The target was Cas2 from Chromatiaceae, a CRISPR-associated protein of the family that helps capture new spacers.

Target sequence: MAFYLVCFDITEDRARYRVGAALLDYGTRVQRSVFEIEVPSGAELERLREAISQELAEDDDCRFYALCKTCRRRSTDTNGERVAYLPAAVLI

The binder was an antibody Fv, starting from these sequences: VH: EVQLQQSGPELVKPGASVKISCKASGYTFSGNRINWVKQSHGKSLEWIGDINLYSGGTSYNQKFKARATLTVDKSSSTAYMELRSLTSEDSAVYYCVKYIPRLGTDGDTVVWGTGTTVTVSS VL: DIVMTQSPASLAVSLGQRATISCRASKSESNDGFIVIHWYQQKPGQPPKLLIYLNSDLSSGVPVRFSGSGSGTDFTLNIHPVEEEDVATYYCQHPEDKRYTFGSGTKLEIK

Modelled complex:
Amino acid sequence: MAFYLVCFDITEDRARYRVGAALLDYGTRVQRSVFEIEVPSGAELERLREAISQELAEDDDCRFYALCKTCRRRSTDTNGERVAYLPAAVLI
Amino acid sequence: EVQLQQSGPELVKPGASVKISCKASGYTFSGNRINWVKQSHGKSLEWIGDINLYSGGTSYNQKFKARATLTVDKSSSTAYMELRSLTSEDSAVYYCVKYIPRLGTDGDTVVWGTGTTVTVSS
Amino acid sequence: DIVMTQSPASLAVSLGQRATISCRASKSESNDGFIVIHWYQQKPGQPPKLLIYLNSDLSSGVPVRFSGSGSGTDFTLNIHPVEEEDVATYYCQHPEDKRYTFGSGTKLEIK
């Protein structure tokens, strides 16, 4: 599993919704157009990036930032709480 | 074609638990999020929660959060929903549901599982 | 949370006429900045079947006599002409991130 921070600027409502929905299959929305995802293989990443690119208009943009394990451990929000971590399967 | 096959009907006593399976089959390039939905006696549909098949990350409707547990077996592409402390109000048909966006085309689909009838009787 | 208000609860329509079912969202924004509606048909003993996705897109294999329209907070499913096989219950749905919200359903009958 490789971890990515994905952010985009997509102008068309339909395309923006569909790209967001596709990213949610791999992770979590953390801001309106920012996602934290895990991708199981390079082949899956290639398919995802190509599929997203077909939804983008000329001035649209979608960026994938790879995050290593060490960098993720040091990542926090403004309250000092951890971000970029694996979600728990069950929260009780 | 993607299909969601659910486990068979359950007859259980009040206070017991039930665990329902949802096995995904067929060819797909995406669609790794499974939602669970309750339908009582052909009435309105209620969302229970969802699970991400890759990360195992879950979200729950607050109404069910204390009693429901969603899990996944990645090797078999099977999602599970366990509902505990059953009452007669839990008698319903339970569905798993998957939205499949097909980026680059207009062929998006929503696949519903076959449904699992749970009957809670004393 | 977004609440979906669906009307009418039941509808009787003559064969060949138009059936109109409405769905209203309690607010005009979701995580994506607009409201998304899917429409489903459900016959007794069967799971729901997708008719319309993303407000107006026709699902594969669904007859063109089904159509969806609307934006903002007000959405409509139209069936024209109504046929005998359309006797069913219809639901609208808003599929928000980490929450699905459903309308209460509309039962269509032939009069």

The site centered on the target helix carrying R14, Y17, R18, A21, A22, L24 and D25, flanked by a second helix (A51, I52, E55) and by R29 on a strand. Heavy- and light-chain residues carry the prefixes H: and L:, target residues carry none, and numbering is sequential along each chain. All structures and binding effects were computed rather than measured, and may be mistaken.

In the first step, H:D106G in CDR-H3 was predicted to be tolerated. The aspartate had formed a salt bridge with R14, whereas glycine only grazed R18, and H:T105 lost its backbone hydrogen bond to R18. The bridge appeared dispensable, perhaps because L:D57 also paired with R14. The starting design was retained.

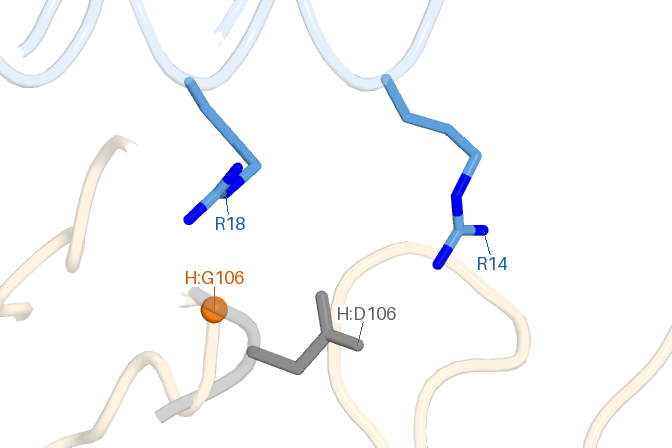
H:D106G near R14 and R18, with the old side chain in gray, the new in orange and target residues in blue. In every panel, a dashed line is a polar contact in that particular model; some don't hold up in repeat predictions, and the text doesn't count them.

H:G57R in CDR-H2 left predicted affinity about level. Where glycine had made no lasting contact, arginine hydrogen-bonded to T28 and lay against P87. However, H:N52 lost its bond to L24, and L:D32 exchanged R29 for R16 as its salt-bridge partner. Gains and losses may have cancelled, and the substitution was not kept.

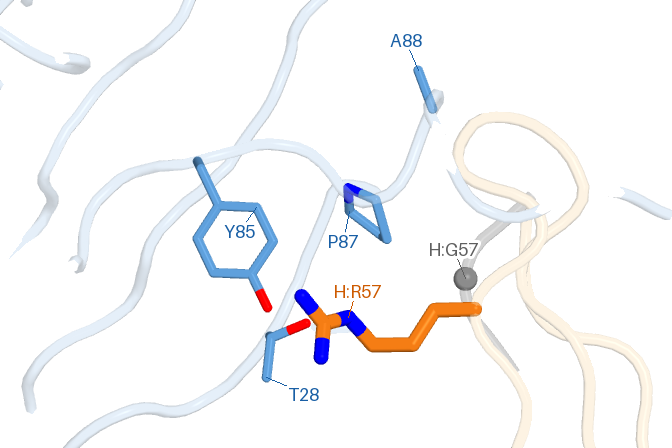
H:G57R with T28, Y85, P87 and A88.

L:L54Y in CDR-L2 was computed to be unfavorable. Tyrosine touched R14, Y17 and R18 just as leucine had, but H:N32 lost its backbone bond to D25 and H:Y99 left Y17 and A21. The larger ring may have shifted the binder along the helix.

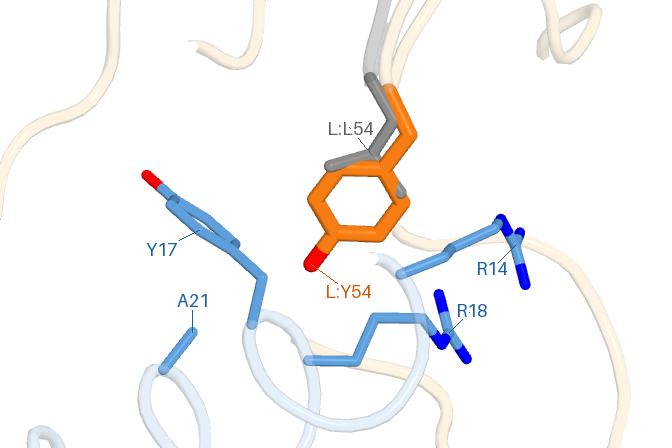
L:L54Y with R14, Y17, R18 and A21.

Combining H:N32R, H:D108I and L:F34P gave a large predicted loss. The original residues had contacted D25, paired with R18, and rested against D13 and Y17, respectively. The variant could not be placed reliably on the target, so its contacts were unknown. Removing a counter-charge for R18 or an aromatic neighbor of Y17 were both plausible causes.

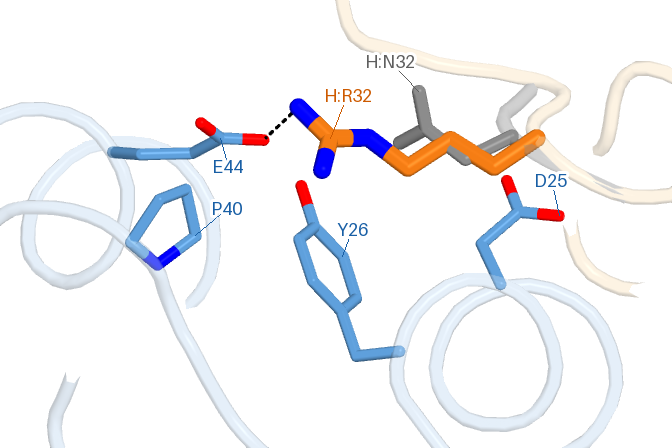
H:N32R with D25, Y26, P40 and E44.

H:G104I, L:V36F and L:D57R together were predicted to be severely damaging. Beforehand, the H:G104 backbone had bonded to E55, L:V36 had touched Y17 and L:D57 had paired with R14. Again no trustworthy binding geometry emerged. Added bulk at close contacts, or a positive charge facing R14, could have been responsible.

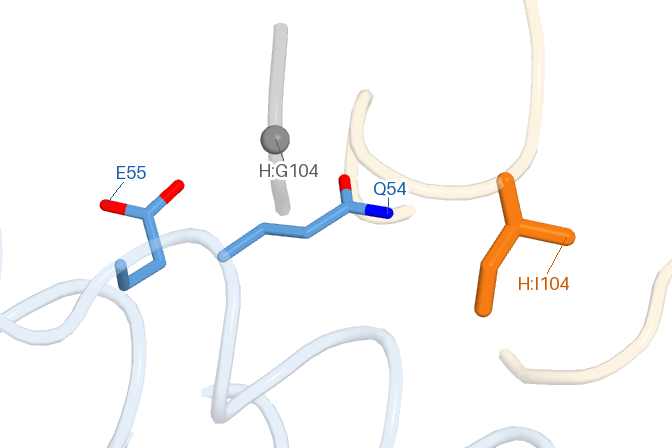
H:G104I near Q54 and E55, with the variant laid onto the earlier design's pose.

With L:R99P in CDR-L3, predicted affinity fell. Neither residue held a steady contact with the target, so the effect was presumably indirect, through proline's constraint on the loop. New contacts appeared elsewhere, including H:T71 with V90, while the H:N52 bond to L24 and the L:D32 bridge to R29 disappeared.

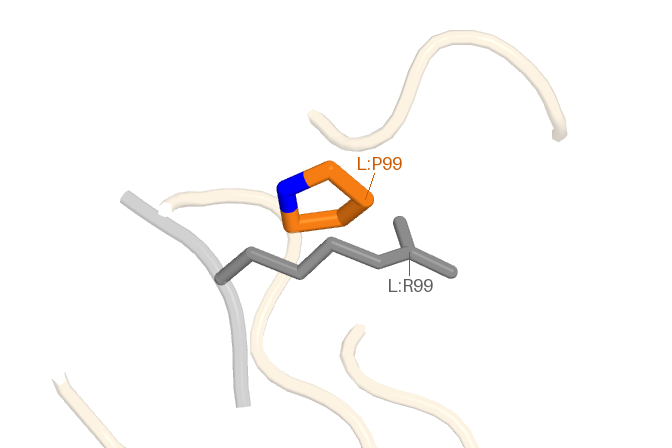
L:R99P, with no target residue close enough to be drawn.

The combination of H:N32K, H:R102G and H:L103H was computed to be roughly neutral. H:L103 had nestled among R18, V19, A22, A51, I52 and E55, of which histidine kept only A51, and H:G102 lacked the earlier backbone bond to R18. Possibly in compensation, H:K32 held D25 while adding Y26 and a salt bridge to E44, and other CDR-H3 backbone groups took up R18. The starting design remained the best design so far.

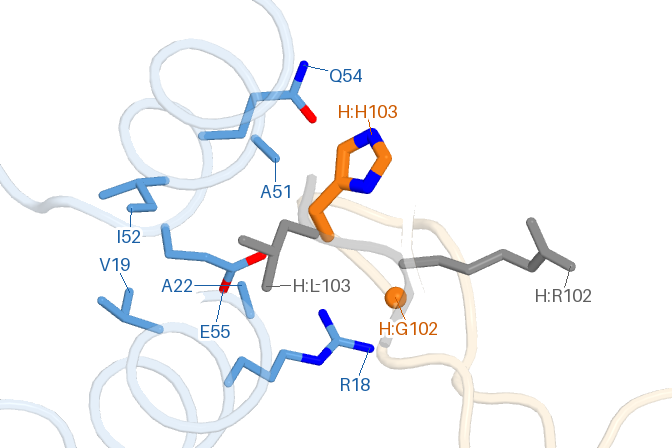
H:L103H and H:R102G with R18, A22, A51, I52 and E55.

H:S55G, H:D106G and L:D32Y jointly produced a predicted gain. In CDR-L1, tyrosine replaced the salt bridge to R29 with a hydrogen bond and packing, stayed against Y17, and bonded to R16 through its backbone, a role suited to a ring with a polar tip. H:G55 only skimmed E38, L86 and P87, while framework residues H:T71 and H:V72 engaged V90. Since H:D106G alone had been neutral, the benefit probably involved one or both of the others. All three were carried forward.

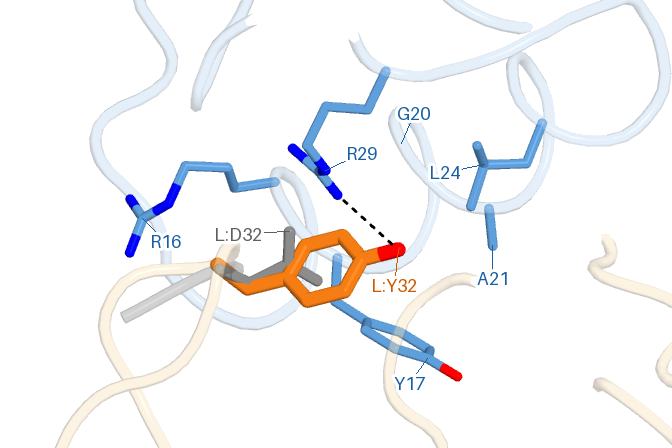
L:D32Y with R16, Y17, L24 and R29.

H:P101M in CDR-H3 made little difference to predicted affinity. Methionine kept proline's contacts with A21 and A22 and reached R18, but H:Y99 withdrew from Y17 and A21. One nonpolar contact seemed to have replaced another, and proline was retained.

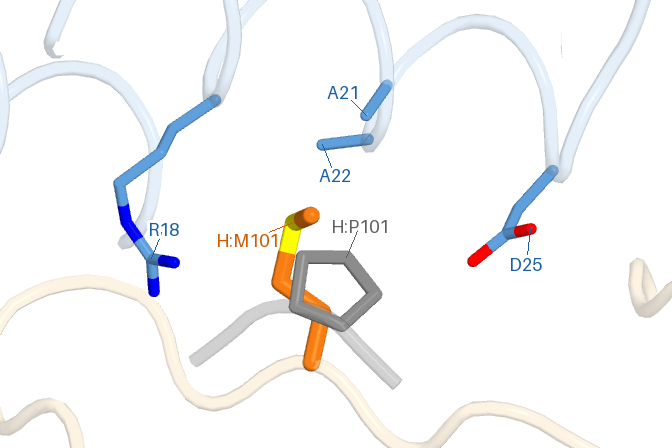
H:P101M with R18, A21, A22 and D25.

Predicted affinity fell sharply with H:G31R, L:Y32L and L:L54Q. H:R31 gained Y26 and a salt bridge to E44, but L:L32 kept only Y17, giving up R16 and R29. L:Q54 hydrogen-bonded to R18 in place of packing against R14 and R18. The new polar contacts apparently could not offset the lost ones, though no single substitution could be blamed.

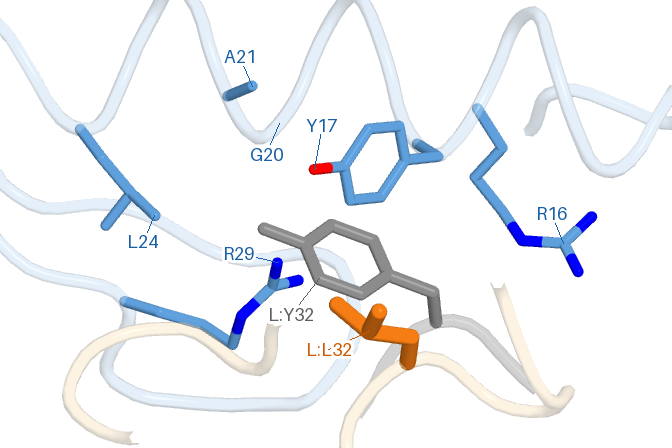
L:Y32L with R16, Y17, L24 and R29.

The set H:S30T, H:R102L and L:F34K was computed to be unfavorable. H:S30 had made only glancing contacts, and H:L102 preserved the backbone bond to R18. L:K34 stayed by D13 but left Y17, and neighboring L:Y32 lost both its Y17 contact and its hydrogen bond to R29. Loss of the ring at L:34 was thus a likely, but not isolated, cause.

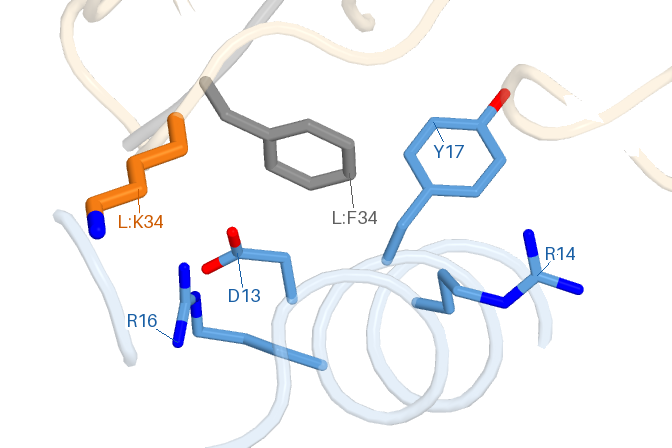
L:F34K with D13, R14, R16 and Y17.

H:L103G, H:G104S and L:G33L brought a predicted loss. Without the leucine, H:103 no longer filled the space between the target helices and merely brushed Q54. H:S104 lacked the backbone bond to E55, H:R102 released R18, and L:L33 found no steady partner. The CDR-H3 tip had largely disengaged, which may account for the result.

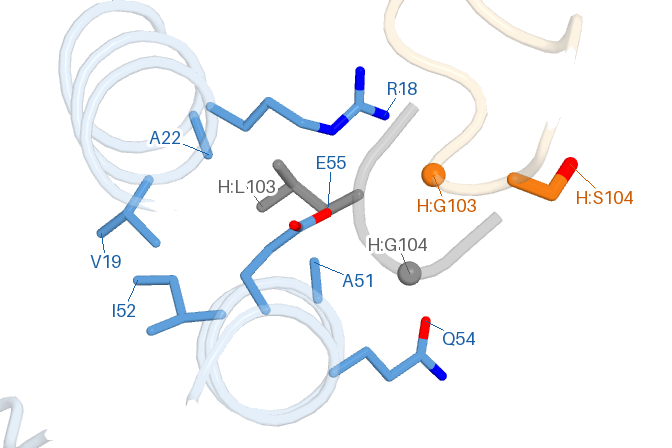
H:L103G and H:G104S with R18, A22, A51, I52 and E55.

H:N52V in CDR-H2 was predicted to be advantageous. Asparagine had hydrogen-bonded to the L24 backbone, whereas valine lay against Y26. In addition, H:S30 bonded to E44 and H:N32 formed a backbone-to-backbone bond with D25. A compact nonpolar group seemed to suit this aromatic surface better than an amide, and the variant became the best design so far.

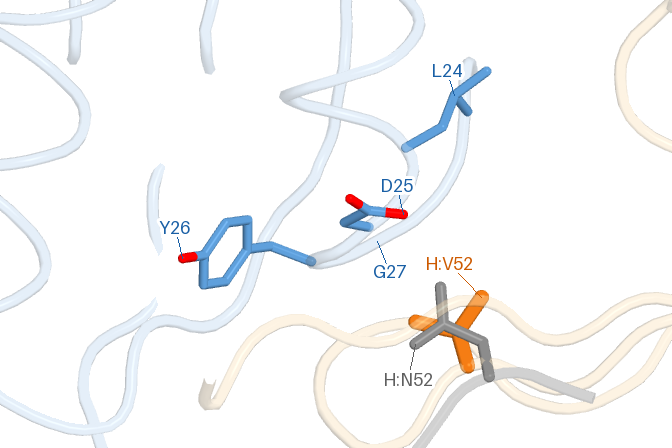
H:N52V with L24, D25, Y26 and G27.

H:R33N, H:G55S and L:E29D were together computed to be highly unfavorable. H:R33 had packed against L24 and D25 and hydrogen-bonded to the backbone of L24 and G27; the shorter asparagine kept only its own backbone bond to D25. H:S55 lost glycine's backbone bond to E38, and L:D29 lost a faint contact with R32. Since serine at H:55 had been present from the start, shortening the arginine was the leading suspect.

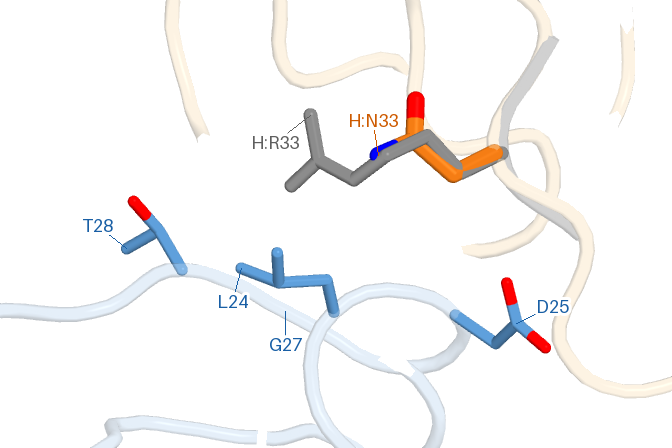
H:R33N with L24, D25, G27 and T28.

A steep predicted loss followed H:R102M, H:G104D and L:L54K. The replaced residues had made backbone bonds to R18, E55 and R14, respectively, with L:L54 also covering Y17. The modelled complex was too uncertain to yield new contacts. Repulsion was plausible, as aspartate would sit near E55 and lysine near R14 and R18.

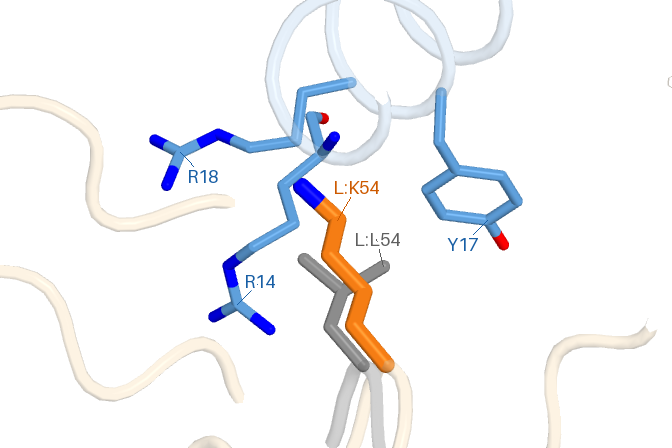
L:L54K near R14, Y17 and R18, with the variant laid onto the earlier design's pose.

H:N32E, H:Y54K and H:G55L were predicted to be damaging as a group. H:E32 lost the backbone bond to D25, perhaps repelled by its like charge, and H:K54 abandoned tyrosine's contacts with M1, E38 and P40. H:L55 reached M1, Y26 and E38 but gave up the backbone bond to E38, and H:V52 came away from Y26.

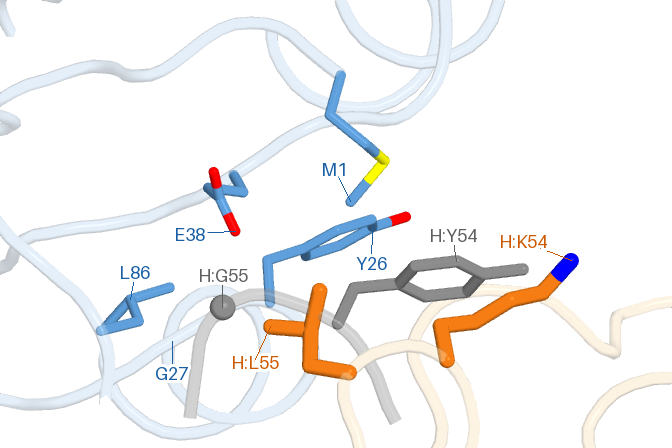
H:G55L and H:Y54K near M1, Y26 and E38, with the old binder laid onto the new pose.

L:P95I in CDR-L3 was, on its own, computed to be strongly unfavorable. Proline had packed against Y17, which isoleucine scarcely reached, and backbone bonds from H:N32 to D25 and from L:S30 to R32 vanished. Because isoleucine is also nonpolar, proline's shape and rigidity were probably what mattered.

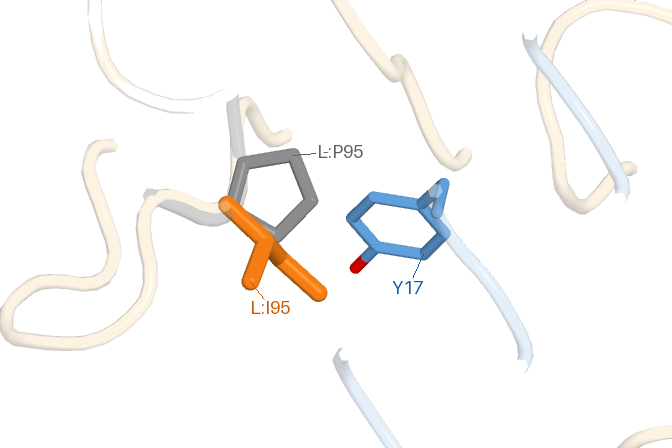
L:P95I with Y17.

With H:G31L, H:P101V and L:L54V, predicted affinity rose. H:L31 made no steady contact and lost glycine's backbone bond to E44. H:V101 kept A21 and traded A22 for R18, while L:V54 kept its packing on R14 and Y17 but released R18 and the backbone bond to R14. Hydrogen bonds from H:S30 and H:N32 also disappeared. The contacts did not explain the improvement, although the compact valines may have fitted the helix better. All three substitutions were kept.

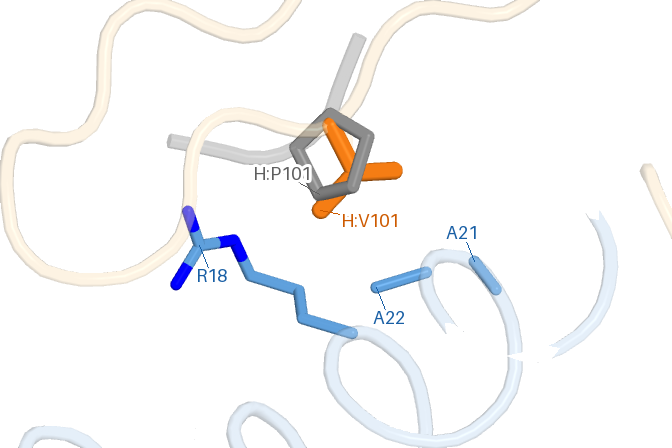
H:P101V with R18, A21 and A22.

This variant was the best overall, with a confidently modelled interface and a large predicted gain over the start. It carried H:G31L, H:N52V, H:S55G, H:P101V, H:D106G, L:D32Y and L:L54V.

Final sequences: VH: EVQLQQSGPELVKPGASVKISCKASGYTFSLNRINWVKQSHGKSLEWIGDIVLYGGGTSYNQKFKARATLTVDKSSSTAYMELRSLTSEDSAVYYCVKYIVRLGTGGDTVVWGTGTTVTVSS VL: DIVMTQSPASLAVSLGQRATISCRASKSESNYGFIVIHWYQQKPGQPPKLLIYVNSDLSSGVPVRFSGSGSGTDFTLNIHPVEEEDVATYYCQHPEDKRYTFGSGTKLEIK

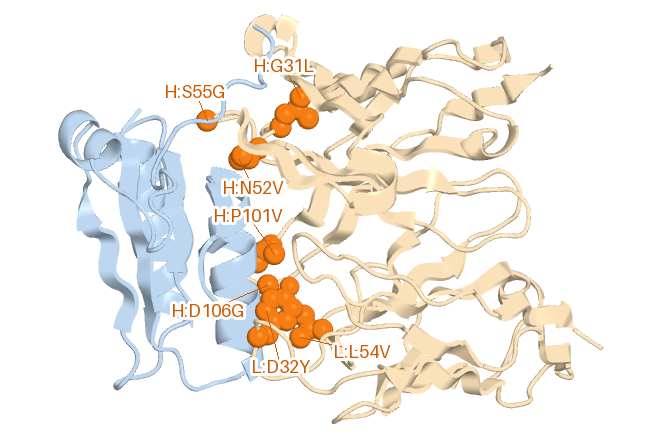
The whole final complex, with the target in pale blue, the binder in pale orange and side chains differing from the start as orange spheres.

For this target, the predictions favored surrounding Y17 with rings and compact nonpolar groups: L:Y32, L:F34, L:V36, L:H38, L:V54 and especially L:P95. Across the helix, the preferred design placed leucine at H:103 between A22 and I52, glycine at H:104 beside E55, and a nonpolar residue at H:101 over A21. The heavy chain also supplied a long hydrogen-bond donor at H:33 for the L24 and G27 backbone, valine at H:52 for Y26, and tyrosine at H:54 for M1 and P40. Opposite charges met R14 (L:D57), R18 (H:D108), R29 (L:D97) and D25 (H:K98), although the bridge from H:D106 was expendable and extra polar contacts did not ensure a predicted gain.

The predictions argued most directly against tyrosine at L:54, isoleucine at L:95 and proline at L:99. Less certainly, because these came in combinations, they disfavored replacing H:G104, removing the rings at L:32, L:34 or H:54, shortening H:R33, and placing like charges beside R14, R18, D25 or E55.